# Mutating an antibody Fv against a FecR/PupR family regulator

The target is a FecR/PupR family sigma factor regulator from Pseudomonas aeruginosa.

Target sequence: MNSPQEQQQIRQQGAEWAIRLDGGDLDRSRREALDGWLAADPRHPAALALAQRTWKQLGSLAEPRTMVQTPASGGCSSR

Starting Fv, with VH and VL each numbered sequentially: VH: QVQLVQSGAEVKKPGASVKVSCKAFGYTFTGYFMHWVRQAPGQGLEWVGWISPDSGVTNYAQKFQGRVTMTRDTSISTAYMELSRLRSDDTAVYYCARGSDFLGVPDIWGQGTMVTVSS VL: DIQMTQSPSSVSASVGDRVTIACRASESIEDFLNWYQQRPGKAPQLLIYAADNLESGVPSRFSGSGSGTDFTLTINSLQPEDFATYYCQQAYSMPMTFGGGTKLEIK

Structure prediction before any mutation:
Amino acid sequence: MNSPQEQQQIRQQGAEWAIRLDGGDLDRSRREALDGWLAADPRHPAALALAQRTWKQLGSLAEPRTMVQTPASGGCSSR
Amino acid sequence: QVQLVQSGAEVKKPGASVKVSCKAFGYTFTGYFMHWVRQAPGQGLEWVGWISPDSGVTNYAQKFQGRVTMTRDTSISTAYMELSRLRSDDTAVYYCARGSDFLGVPDIWGQGTMVTVSS
Amino acid sequence: DIQMTQSPSSVSASVGDRVTIACRASESIEDFLNWYQQRPGKAPQLLIYAADNLESGVPSRFSGSGSGTDFTLTINSLQPEDFATYYCQQAYSMPMTFGGGTKLEIK
């Protein structure tokens, strides 16, 4: 919000985390890094959320109708 | 059934501390962020902070920084919020609430714990 | 912090009525807006997330709309169990913040 460069960096970082999360398991070190990043800036949680939503939408367009939206259960982590 | 069960009501004097517990049932405790939100009598809702039960990382609203400590014990699926140096305007119902994912959407709430601070 | 303003603060209505509740953010929150119902003496319950998505188990008479700064919650064909206080909440920037609430009372 304060500068275009800050906003671009936040969006880029959110996209990178969304890709890692979509790719499966986070080990303990990466989970701590994610949680630390989420705590470091008030804009980071929403940036991740937007990136995850966007990433899932792109994934469904790229794949045939074999993908199913994950229901709200069992946490945020993928299998 | 997915639920959050909180400890019972507390009456405290100004200057004391209170520790509220929140036990999770029916889901993987470490898979979701836990939020704490309070509501003064007749007032709206105020966010206190969150904890990641997996890593223990916390994030507190600036208003509570230095007075609140959030912890958890994963072996009993329980989150804790401790508020120190209590004053009368800390009188409120304190809720724990599970975050559905990284969107910060509290979807399951505990029943609330009334904390009364009076002389 | 992002301030959330709800209007009206209270409304009286009859069973079967259509009710709308407004929520305005002090700056754009995109669609990061949630709605909660709180019955007297109970914890809040999530109704709608991301402006217009119904939470599982919420009756279809509830709907949400809006983006940016202006949002509405609509209840079609009000039922006796709908008399409660309603809160909006933004999830765009921490700290998450709530509107002051709208108390829906039976006429």

Every structure and binding outcome described here comes from computational prediction rather than measurement.

## 1. VH W to Y at position 50

In the starting design, our first baseline, VH W50 rests against target L38 and A39. With tyrosine there, the Fv is predicted to bind far worse, and the mutation is dropped. No reliable complex emerges, but the smaller ring probably covers this nonpolar patch less well.

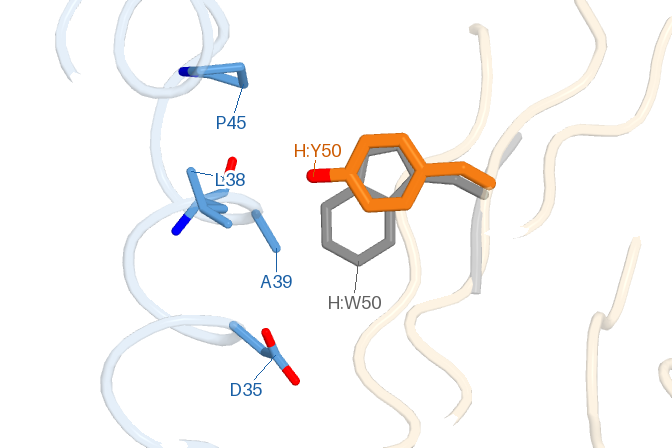
VH W to Y at position 50, overlaid on the baseline pose, with the old side chain gray, the new one orange, and target D35, L38, A39 and P45 blue. Dashes in these pictures mark polar contacts in a single prediction; the discussion ignores those that don't recur across predictions.

## 2. VL E to K at position 30 and F to M at position 32

VL E30 grazes target L50, while VL F32 lies across target A46, A49 and L50. The pair is predicted to be strongly deleterious and is discarded. The Fv cannot be placed with confidence, and either the charge reversal or the loss of the ring could be responsible.

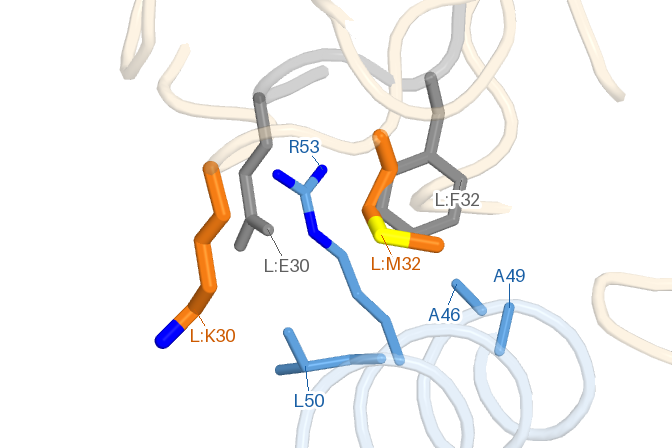
VL E to K at position 30 and F to M at position 32, with target A46, A49, L50 and R53.

## 3. VH V to M at position 57 and VL E to L at position 27

VH V57 touches target D35, and VL E27 has no consistent partner. This design is predicted to bind much worse, so the baseline stands. Its binding mode is uncertain. A long methionine may fit poorly beside target D35, but the two mutations cannot be separated.

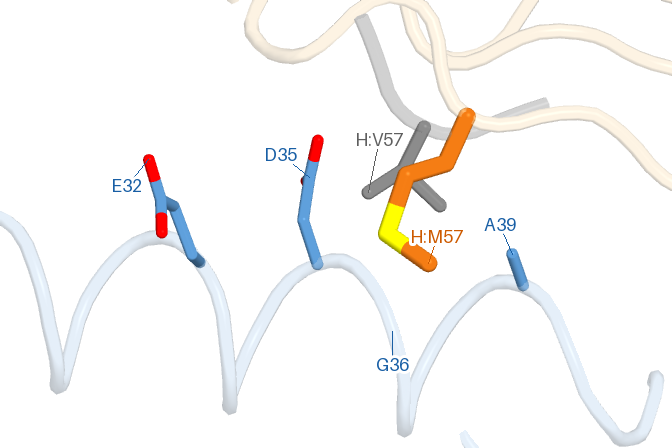
VH V to M at position 57, with target E32, D35, G36 and A39.

## 4. VL S to L at position 93

VL S93 only brushes target P42 and R43, where a loop meets a helix. Leucine is predicted to be strongly beneficial and enters the baseline. The pose shifts, and the larger side chain settles against both residues. It likely buries the proline ring and the aliphatic part of the arginine, which serine is too small to cover.

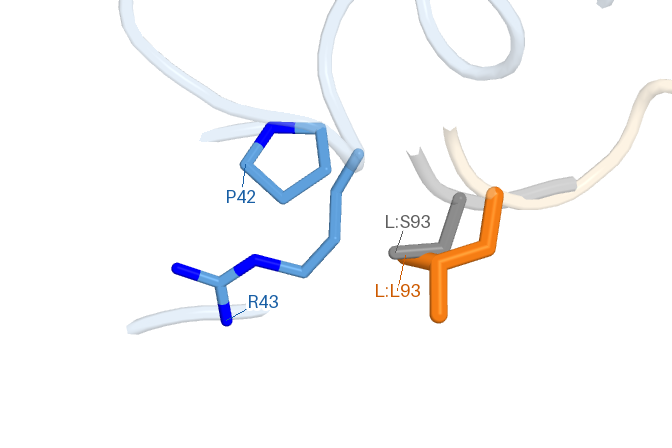
VL S to L at position 93, with target P42 and R43.

## 5. VL Y to I at position 49

VL Y49 is a framework residue with no persistent target contact. The mutation is predicted to be neutral and is not kept. Although the pose moves, isoleucine also stays clear of the target, which probably explains the indifference.

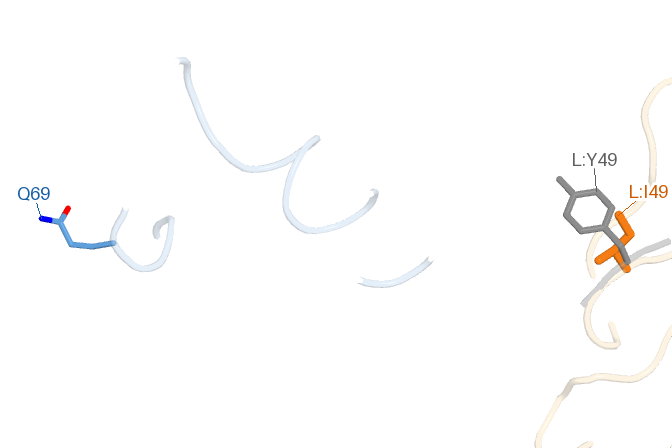
VL Y to I at position 49, with target Q69.

## 6. VH F to Y at position 33

In the current baseline, VH F33 in CDR-H1 contacts target D35, L38 and C76. The tyrosine design is predicted to bind better and becomes the baseline. In a shifted pose, the ring leaves C76 but stays on D35 and L38, and its hydroxyl hydrogen bonds to D35. The gain plausibly comes from giving that carboxylate another donor while preserving most of the packing.

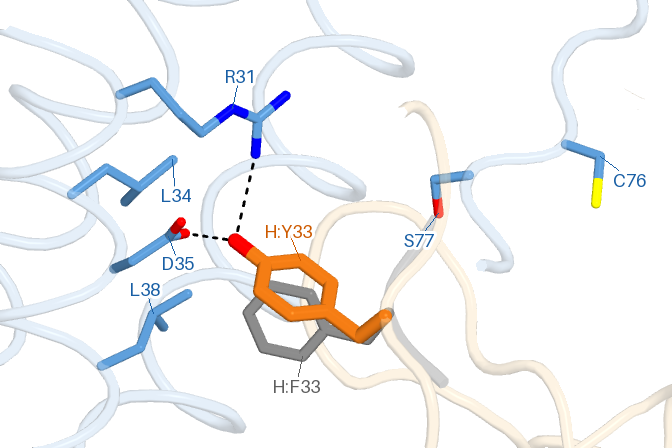
VH F to Y at position 33, with target R31, L34, D35, L38, C76 and S77.

## 7. VH S to Y at position 52

VH S52 in CDR-H2 sits against target D35 and hydrogen bonds to it. Tyrosine is predicted to be severely deleterious, so serine stays. There is no dependable pose to inspect, but a bulky ring probably cannot fit where the short serine reaches the carboxylate.

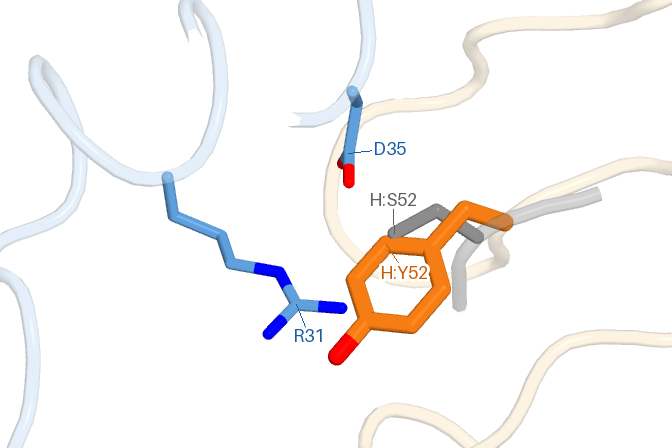
VH S to Y at position 52, with target R31 and D35.

## 8. VL Y to F at position 92

VL Y92 in CDR-L3 makes glancing contact with target P42 and A46. This design is predicted to bind about as well as the baseline, which is retained. Phenylalanine makes the same light contacts despite a change in pose, suggesting that the hydroxyl contributes little.

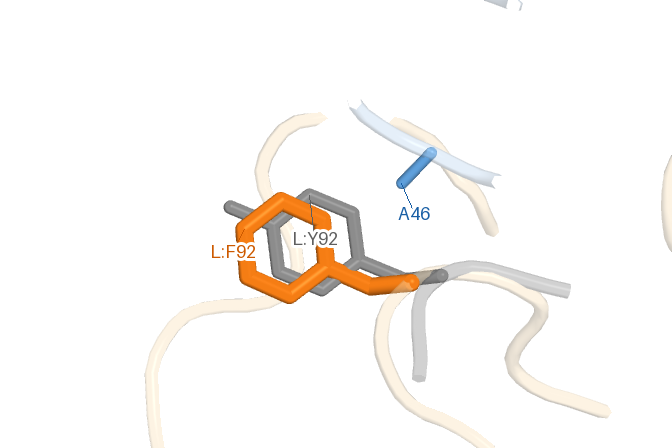
VL Y to F at position 92, with target A46.

## 9. VH V to I at position 57

VH V57 in CDR-H2 leans on target D35. Isoleucine is predicted to be neutral and is not carried forward. The pose adjusts, and the side chain now touches target E32 as well. It seems to preserve the fit of the branched valine, with the extra contact adding little.

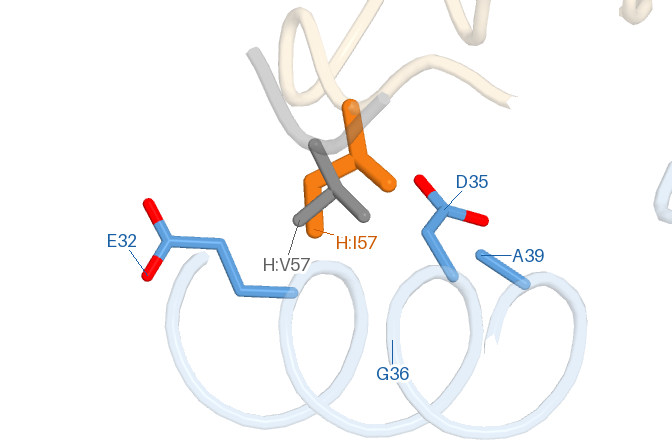
VH V to I at position 57, with target E32, D35, G36 and A39.

## 10. VH V to K at position 57

Here lysine replaces the same valine beside target D35. The design is predicted to bind worse, and valine remains. Lysine lies against target D35 and A39 but forms no salt bridge, despite the nearby acids. A flexible chain with an unpaired charge may suit this site less than a compact hydrophobic one.

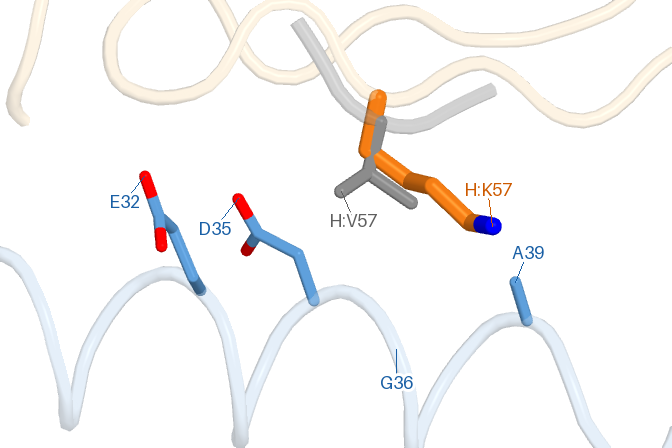
VH V to K at position 57, with target E32, D35, G36 and A39.

## 11. VH F to R at position 102

VH F102 in CDR-H3 contacts target Q52 in this baseline. The mutation is predicted to be neutral, leaving the baseline unchanged. The pose shifts and arginine finds no stable partner, so the phenylalanine contact appears to be worth little in this background.

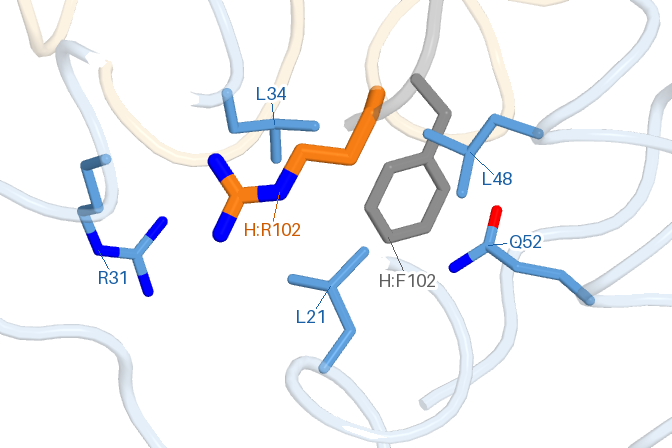
VH F to R at position 102, with target L21, R31, L34, L48 and Q52.

## 12. VH W to M at position 50

VH W50 in CDR-H2 still covers target L38 and A39. The methionine design is predicted to bind far worse and is set aside. It yields no trustworthy complex. Hydrophobicity alone seems insufficient here, perhaps because the patch needs the broad, rigid face of the indole.

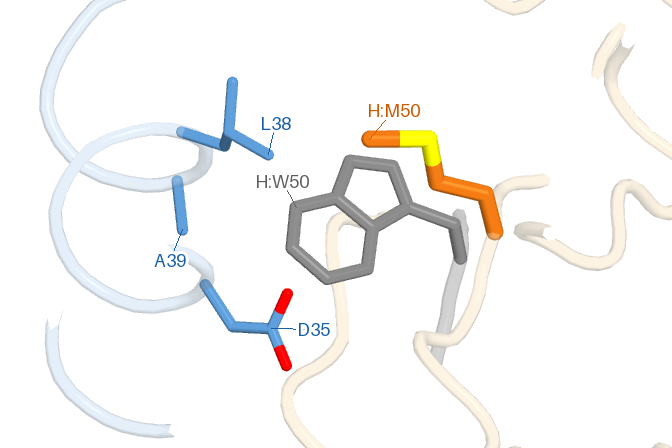
VH W to M at position 50, with target D35, L38 and A39.

## 13. VH W to Y at position 50

Tyrosine again replaces the tryptophan over target L38 and A39, now with VL L93 and VH Y33 present. It is predicted to be deleterious, and tryptophan is kept.

This time there is a pose to examine, and it has shifted. Tyrosine only skims target D35, L38 and A39, while VH S52 loses its packing against target D35 and VH N59 loses its contact with target A39. The indole may therefore also help seat its neighbours in the loop.

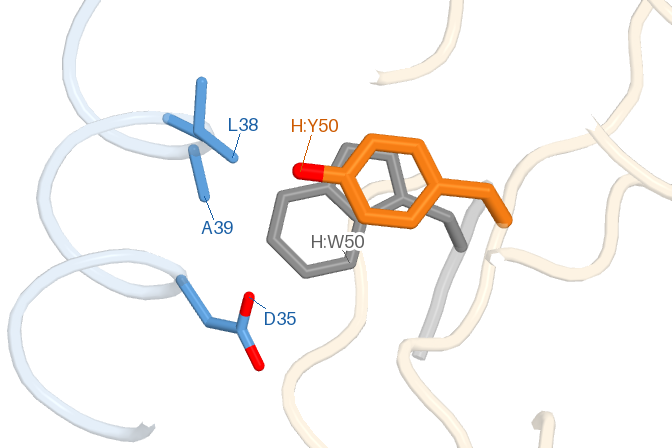
VH W to Y at position 50, with target D35, L38 and A39.

## 14. VH S to T at position 55 and G to L at position 104

VH S55 touches target E32 and D35 and hydrogen bonds to the latter, while VH G104 in CDR-H3 has no lasting contact. Together the mutations are predicted to be beneficial, and both join the baseline.

Threonine keeps the serine's interactions and also reaches target R31, and leucine covers target P45 and A49. As the pose shifts, VH D54 gains a salt bridge and a backbone hydrogen bond with target R28. Against that, VH R72 comes near the like-charged R28, and packing is lost between VH S52 and target D35 and between VH D54 and target R31. Added nonpolar burial and the new salt bridge could explain the gain, but neither mutation can be credited alone.

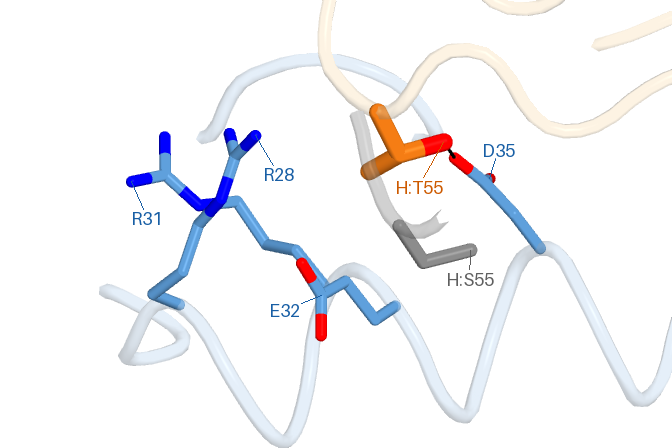
VH S to T at position 55, with target R28, R31, E32 and D35.

## 15. VL D to M at position 31 and F to Y at position 32

In CDR-L1, VL D31 forms a salt bridge with target R53, and VL F32 sits against target A46, A49, L50 and R53. The design is predicted to bind much worse, so neither mutation is kept.

Methionine makes no regular contact, and the salt bridge is gone. Tyrosine stays on target A46 and A49 but trades its packing on L50 and R53 for a hydrogen bond to the L50 backbone. A looser hold on R53 is a plausible cause, and either mutation could contribute.

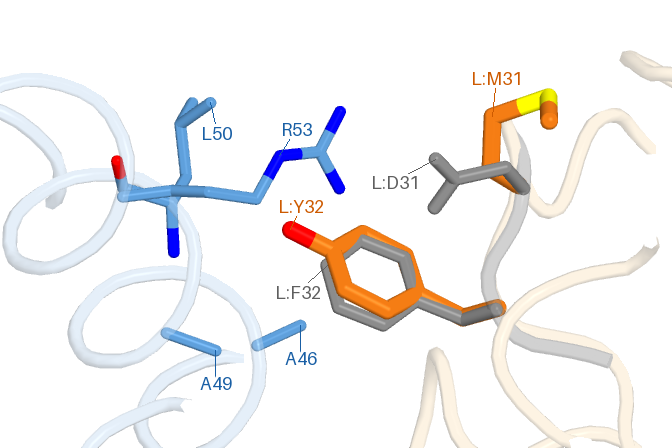
VL D to M at position 31 and F to Y at position 32, with target A46, A49, L50 and R53.

## The final design and what the target wants

Design 14 is the best overall and is predicted to bind far better than the start. It carries VH Y33, T55 and L104, together with VL L93.

Final sequence: VH: QVQLVQSGAEVKKPGASVKVSCKAFGYTFTGYYMHWVRQAPGQGLEWVGWISPDTGVTNYAQKFQGRVTMTRDTSISTAYMELSRLRSDDTAVYYCARGSDFLLVPDIWGQGTMVTVSS VL: DIQMTQSPSSVSASVGDRVTIACRASESIEDFLNWYQQRPGKAPQLLIYAADNLESGVPSRFSGSGSGTDFTLTINSLQPEDFATYYCQQAYLMPMTFGGGTKLEIK

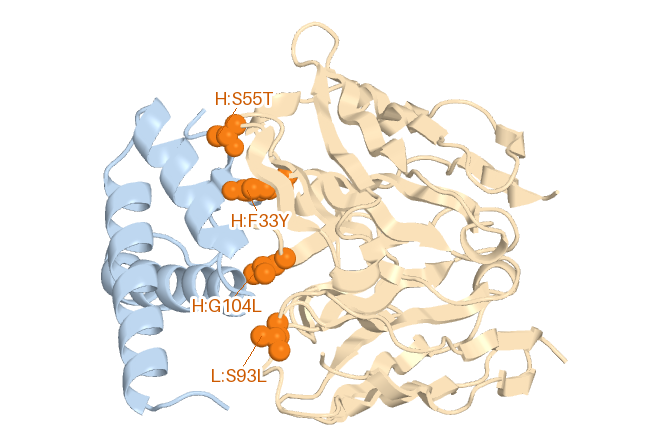
The whole final complex, with the target pale blue, the Fv pale orange and side chains that differ from the start as orange spheres.

Around target D35, the predictions favor hydroxyl donors: tyrosine at VH 33 and small residues at VH 52 and 55. Next to them, target L38 and A39 are best served by tryptophan at VH 50, while VH 57 suits valine or isoleucine.

Along target P42 to L50, they favor nonpolar coverage. Leucine at VL 93 has the clearest support, and VL M94, VL F32 and VH L104 also cover this surface, though none is tested alone. Acidic residues complete the modelled interface, with VH D54 pairing with target R28 and R31, and VL D31 with target R53.

The predictions argue against shrinking VH W50, putting a large ring at VH 52, placing lysine at VH 57, or changing VL F32 together with an acidic neighbour. The mutations tried at VL 49, VL 92 and VH 102 make little predicted difference.